User: The target is pyridoxal phosphate homeostasis protein from Clostridia.

Target sequence: MRERLATVRQRIGQAALQAGRQPGEITLIGVSKFFTAEKAIAAVNLGLADLGENRVQEMLPKIEQLARLDLHPRWHLIGTLQKNKVRQVIGRVHLIHSADSMALLAEINQRSIMAGLVSEVLIQVNTAGEITKHGFEPEQLADAVEQVLQMPGILLRGLMTMAPLLENPDETLPIFSQTRELFCQISKHVAQHPDFNVLSMGMSHDYLQAIRCGATHVRIGTAIFGPRL

Starting nanobody: EVQLVESGGGVVQPGGSLRLSCAASGFSVILRELYWYRQAAGIERELIARISWDDSTDYVDSVKGRFTISRDNSENTMYLQMNSLRAEDTGLYYCAKKNGLGGSRDPDIWGQGTLVTVSS

Backbone model:
Amino acid sequence: MRERLATVRQRIGQAALQAGRQPGEITLIGVSKFFTAEKAIAAVNLGLADLGENRVQEMLPKIEQLARLDLHPRWHLIGTLQKNKVRQVIGRVHLIHSADSMALLAEINQRSIMAGLVSEVLIQVNTAGEITKHGFEPEQLADAVEQVLQMPGILLRGLMTMAPLLENPDETLPIFSQTRELFCQISKHVAQHPDFNVLSMGMSHDYLQAIRCGATHVRIGTAIFGPRL
Amino acid sequence: EVQLVESGGGVVQPGGSLRLSCAASGFSVILRELYWYRQAAGIERELIARISWDDSTDYVDSVKGRFTISRDNSENTMYLQMNSLRAEDTGLYYCAKKNGLGGSRDPDIWGQGTLVTVSS
Repeated sequence: MRERLATVRQRIGQAALQAGRQPGEITLIGVSKFFTAEKAIAAVNLGLADLGENRVQEMLPKIEQLARLDLHPRWHLIGTLQKNKVRQVIGRVHLIHSADSMALLAEINQRSIMAGLVSEVLIQVNTAGEITKHGFEPEQLADAVEQVLQMPGILLRGLMTMAPLLENPDETLPIFSQTRELFCQISKHVAQHPDFNVLSMGMSHDYLQAIRCGATHVRIGTAIFGPRL
Repeated sequence: EVQLVESGGGVVQPGGSLRLSCAASGFSVILRELYWYRQAAGIERELIARISWDDSTDYVDSVKGRFTISRDNSENTMYLQMNSLRAEDTGLYYCAKKNGLGGSRDPDIWGQGTLVTVSS
């Protein structure tokens, strides 16, 4: 694990410098889904501050196991969040990346208000044009952002996108470039909201391309944790 | 209190030019699909120009090359530059906004219209 994490950090740093950026601008999220809590503990003890999980039922036990060891990484929910599980997540995660409908955003807002807290959220945007339409379409984004800014239970932190798995990862560059353009235009529009500063894109196969296009957060699993058994 | 308000209509001679403005309030024009429609007397409203969320543009054949749709995010305003005007361009000009969260391309917000008259 130590060598894999060091290799990933070196590649992130090199890609950042090649894009005229500082390596410290990029947050590495270790995707711990389908790995044991012991592997998550090892990664945090090696200095990985951010962990990502797809499923609430897998994430919550890991949060508790690490907390018993006084380990408090920043937990990111990066997979599909069902409305009926929102109550279990509120107050337990640092950032929800996967807000993909107004109905889900309304539920997060309502549950956060009822709990007396504010949830930090990214809007997931579909710039890939895939057959399964996950996320808001680009033309919906201005309406969604303006409505979310009226939600006192939500702090809107930025955008998330996912590229399809492509044989040549350079084919993801148009998707990430378009997402970056959307992010920049919204940032100018909401300039009075300085917390709109997260662009979550790039995974194990395409994080170098995402960094070139201005990603602030990359989501990397097997390149850190090794193969799943 | 969401509104679109057109201005810049008037009387112009054939071959002349006009610039129509569409000022938005209660919402921003950024990253939105916006339209210009035209209505001649006794005819249904006709979509004549479209600007998409990415600033790509489309026009009906009768205005292509003569009309230019644009937007200015800092002024929260859309424009229609109309050149080489013809008598057939006479009518009420409406701006409209696409329903951004609905599944339909039908407009959800309309302006009240501005009259353009092309006559010698």

Reply: All structures and binding outcomes discussed here are computed predictions, not measurements.

User: Numbering each chain sequentially, the first candidate is R32K+G100S. Binder R32, in CDR1, rests against target A142 and D143 and forms salt bridges with D143 and E146. G100, in CDR3, grazes target E139, Q140 and D143. Do these mutations reduce affinity?

Reply: No, they raise predicted affinity, and this becomes the reference. K32 keeps arginine's contacts. S100 hydrogen-bonds to target Q140, D143 and the E139 backbone, while binder L101 now also reaches target A144 and Q147. Serine may anchor CDR3, though neither mutation is tested alone.

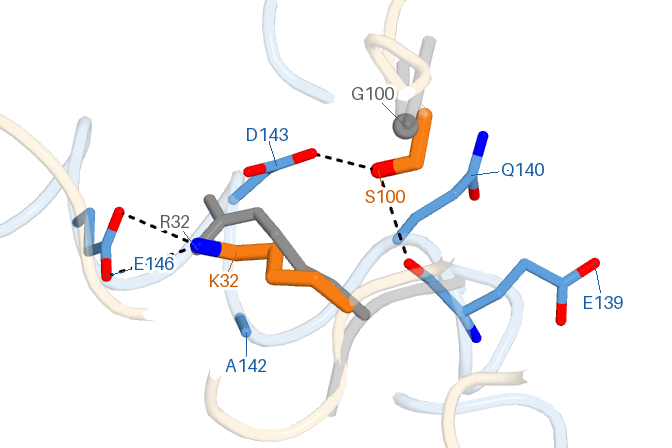
R32K+G100S near target E139, Q140, D143 and E146, with old side chains gray, new ones orange and target residues blue. The close-ups each come from a single predicted structure, whose polar contacts are dashed; the text counts only contacts that most of the models share.

User: Binder F27, in CDR1, only brushes target E146. Does F27Y outperform the reference?

Reply: Yes, it is predicted to, so Y27 joins the reference. The tyrosine merely skims target D143, and the binder loses the S28 hydrogen bond to target E146, the K97 salt bridge to target D143 and the S100 bond to target E139. These contacts don't explain the gain.

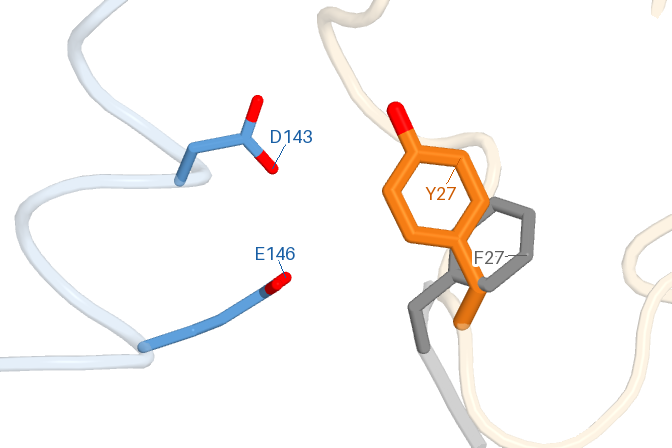
F27Y beside target D143 and E146.

User: Binder Y27 skims target D143, while L31, also in CDR1, nestles against target L182, Q185 and I186. Does Y27H+L31H cost any binding?

Reply: Yes, predicted binding falls sharply, and no reliable pose emerges. Polar histidine may suit leucine's largely hydrophobic patch poorly, but either mutation could be responsible.

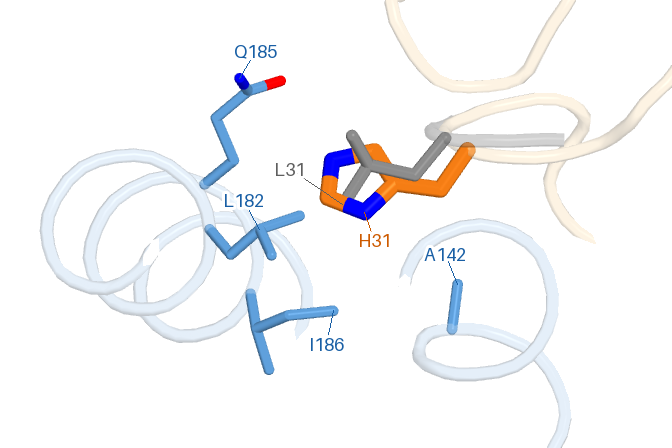
L31H overlaid on the reference pose, near target L182, Q185 and I186.

User: What would you expect from Y27H+L31V, at those same sites?

Reply: Expect much weaker binding, with no dependable placement. Valine is hydrophobic but may be too short to reach target L182 and I186. Y27H, shared with the previous candidate, could also explain both results.

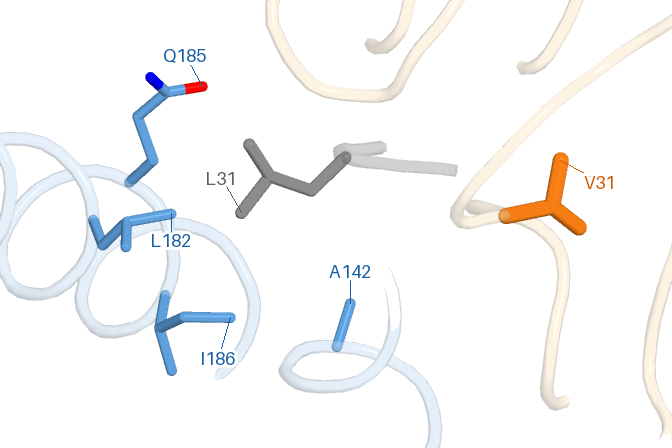
L31V overlaid on the reference pose, near target L182, Q185 and I186.

User: Y27F+L101I restores phenylalanine and changes binder L101, in CDR3, which contacts target M102, F136, Q140, D143, A144 and Q147. Does binding improve?

Reply: No, modelled binding declines steeply, leaving the pose uncertain. Undoing F27Y probably contributes, and isoleucine, which branches nearer the backbone, may fit leucine's site less well.

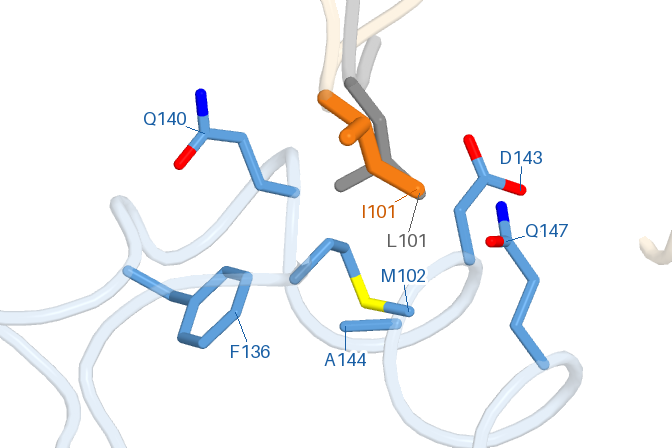
L101I among target M102, F136, Q140, D143, A144 and Q147.

User: Binder S100 hydrogen-bonds to target Q140 and D143, beside that leucine's site. Is binding lost with S100F+L101I?

Reply: Yes, predicted binding drops greatly. F100 leans on target E139 without serine's hydrogen bonds. I101 retains target M102, F136, Q140 and A144 but loses D143 and Q147. Both changes plausibly loosen CDR3's hold.

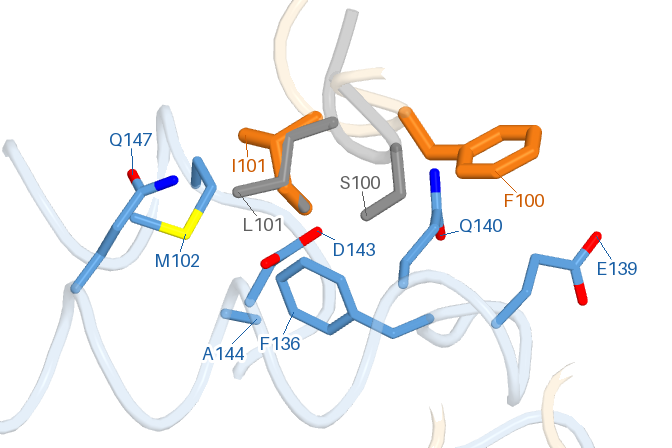
S100F+L101I with target M102, F136, E139, Q140, D143 and Q147.

User: L31H+L101T replaces the binder leucines facing target L182 and I186 on one side and M102 and F136 on the other. Does it reduce affinity?

Reply: Yes, computed affinity is far lower, and no trustworthy pose is found. Putting polar side chains against both greasy patches probably sacrifices hydrophobic packing, though their effects can't be separated.

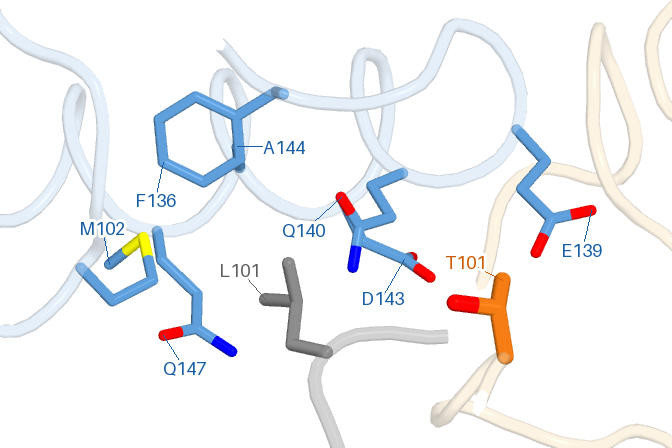
L101T superimposed on the reference pose, near target M102, F136 and A144.

User: Y27F+L31P alters the binder tyrosine near target D143 and the leucine against target L182, Q185 and I186. Does it beat the reference?

Reply: No, it is predicted to bind far more weakly, with its placement unresolved. Proline has less reach than leucine and may distort CDR1, on top of the likely cost of reverting Y27.

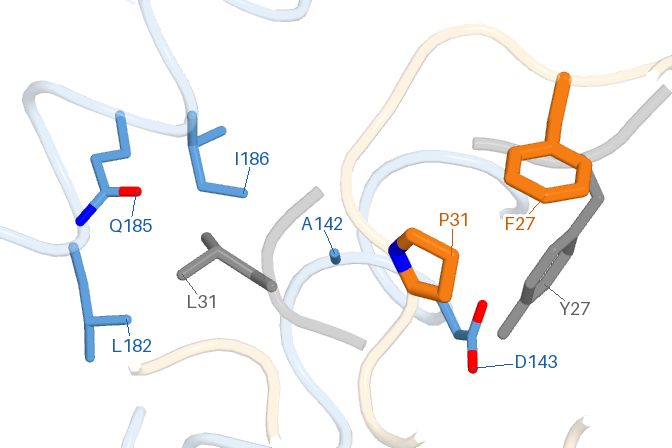
Y27F+L31P superimposed on the reference pose, near target D143, L182, Q185 and I186.

User: Does S100H alone cost anything? The binder's serine lies against target Q140 and hydrogen-bonds to it and to D143.

Reply: Yes, the predicted cost is large. The pose shifts, and H100 rests on target E139 and Q140 without those bonds. Together with the glycine and phenylalanine variants, this suggests the site favors a small side chain that can hydrogen-bond.

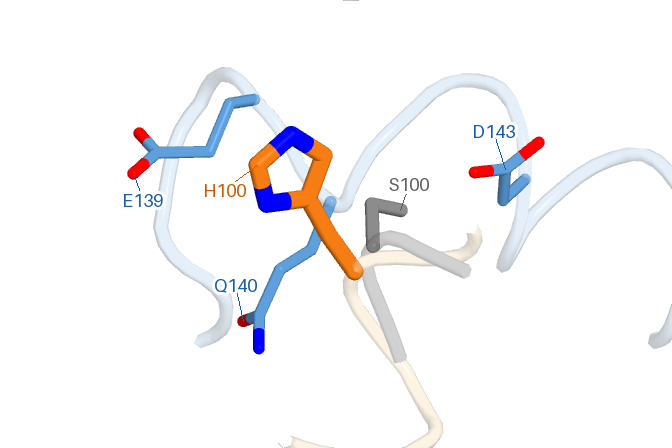
S100H beside target E139, Q140 and D143.

User: Binder S28, in CDR1, lightly touches target E146 and H189, while L31 covers the patch around target L182. What should I expect from S28D+L31R?

Reply: Expect far weaker binding, without a credible pose. Aspartate might repel target E146, and arginine brings charge to a hydrophobic surface. Either could account for the drop.

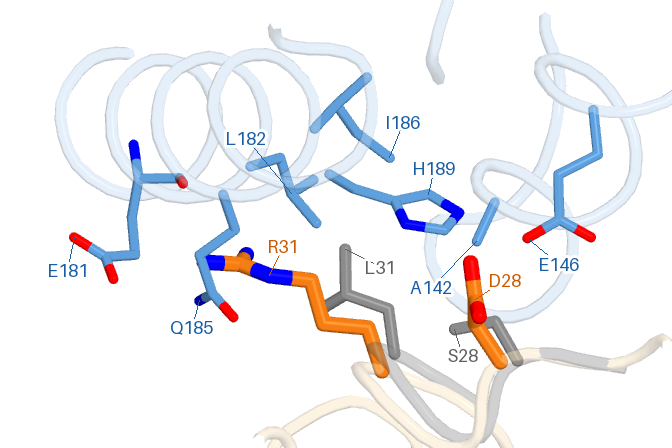
S28D+L31R placed on the reference pose, near target E146, L182, I186 and H189.

User: Binder W53, in CDR2, lies against target P138, E139, Q178 and L182, whereas Y27 hardly meets target D143. Is binding lost with Y27N+W53L?

Reply: Yes, modelled binding declines greatly, and the contacts can't be assigned reliably. Leucine may cover too little of tryptophan's site, but Y27N could matter as much.

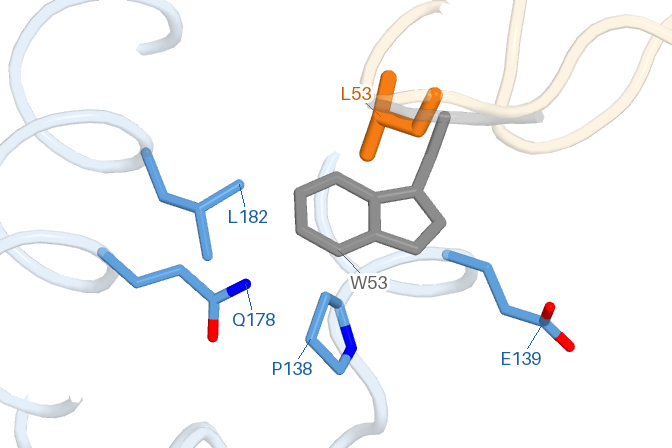
W53L placed on the reference pose, near target P138, E139, Q178 and L182.

User: Does Y27N alone, changing only that glancing contact with target D143, reduce affinity?

Reply: Yes, predicted affinity falls steeply, again without a settled pose, so the previous loss can't be pinned on W53L. An aromatic ring at binder position 27 may support the shape of CDR1, which would make it important despite little target contact.

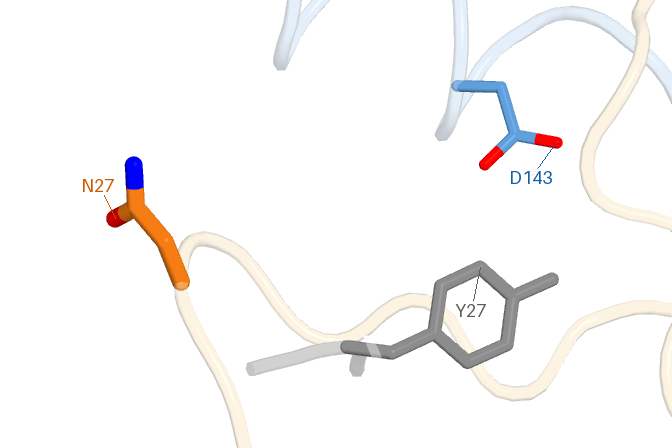
Y27N overlaid on the reference pose, beside target D143.

User: W53Y+K98R changes the binder tryptophan against target P138, E139, Q178 and L182, plus a CDR3 lysine that just grazes target E139. Does it outperform the reference?

Reply: Yes, predicted binding is stronger, and both mutations enter the reference. Y53 keeps the packing against target P138, E139 and L182 and hydrogen-bonds to Q178. R98 forms a salt bridge with target E139. Tyrosine's hydroxyl and arginine's longer reach may both help, but neither is isolated.

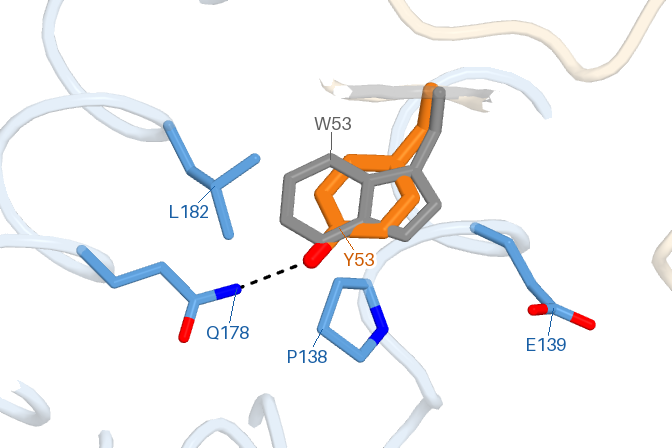
W53Y among target P138, E139, Q178 and L182.

User: Binder I30, in CDR1, sits against target Q185 and H189, and R98 pairs with target E139. Does I30Y+R98K cost any binding?

Reply: Yes, predicted binding weakens. Y30 contacts target A142, I186 and H189, while K98 has no lasting target contact. Losing the salt bridge is a plausible cause, though the bulkier tyrosine may contribute.

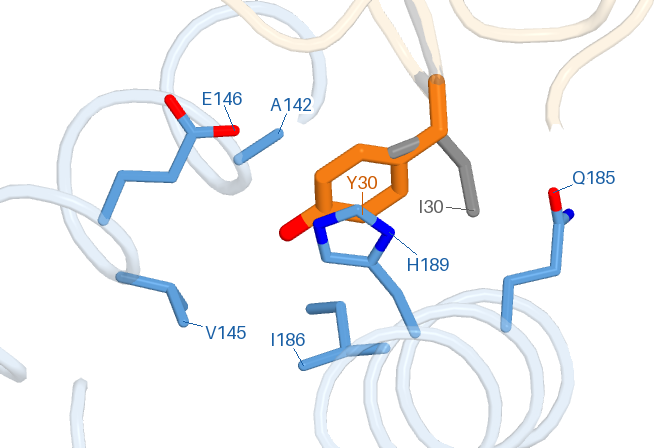
I30Y near target A142, Q185, I186 and H189.

User: What would you expect from I30L, replacing that same isoleucine against target Q185 and H189?

Reply: Expect roughly unchanged binding, so the reference keeps I30. Leucine touches the same residues, suggesting that this site accepts either branching pattern.

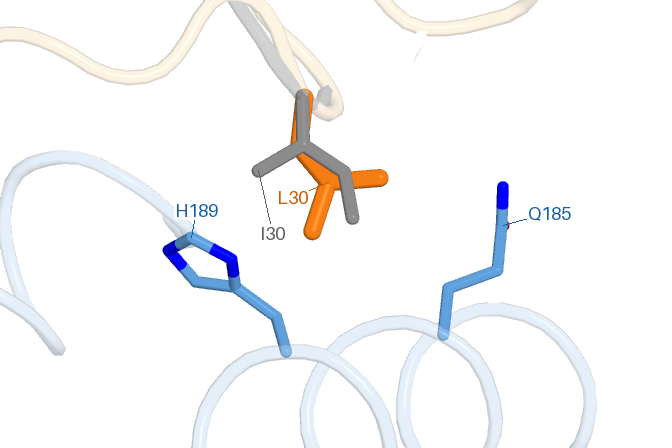
I30L beside target Q185 and H189.

User: Which candidate is best overall?

Reply: The one carrying F27Y+R32K+W53Y+K98R+G100S. It is predicted to bind far better than the starting nanobody, with a confidently modelled interface.

Its sequence: EVQLVESGGGVVQPGGSLRLSCAASGYSVILKELYWYRQAAGIERELIARISYDDSTDYVDSVKGRFTISRDNSENTMYLQMNSLRAEDTGLYYCAKRNSLGGSRDPDIWGQGTLVTVSS

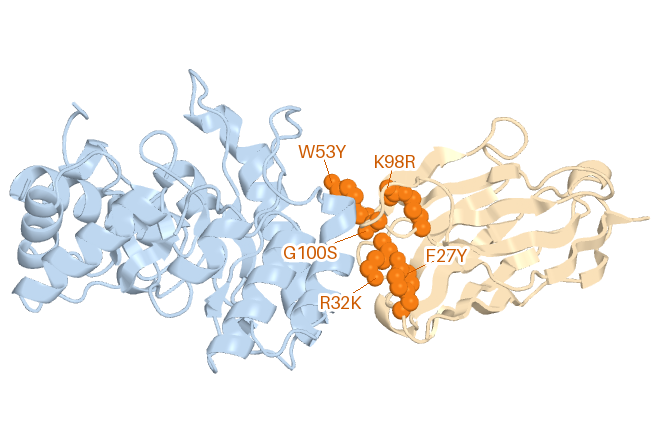
The whole final complex, with the target pale blue, the binder pale orange and side chains that differ from the start as orange spheres.

User: What does this target want from a binder?

Reply: The predictions favor hydrophobic packing around an acidic stretch of a mostly helical surface. That means binder L31 against target L182 and I186, binder L101 against target M102 and F136, and isoleucine or leucine at binder position 30 against target Q185 and H189.

For polar contacts, the favored design pairs binder K32 with target D143 and E146, and binder R98 with target E139. Its small S100 hydrogen-bonds to target Q140 and D143, and its aromatic Y53 both packs and bonds to target Q178. These residues arrive in pairs, so individual credit is uncertain. Tyrosine is preferred at binder position 27 despite scant contact.

The predictions argue most directly against binder Y27N and S100H. They also discourage replacing L31 or L101, even conservatively, although that evidence comes only from combined mutations.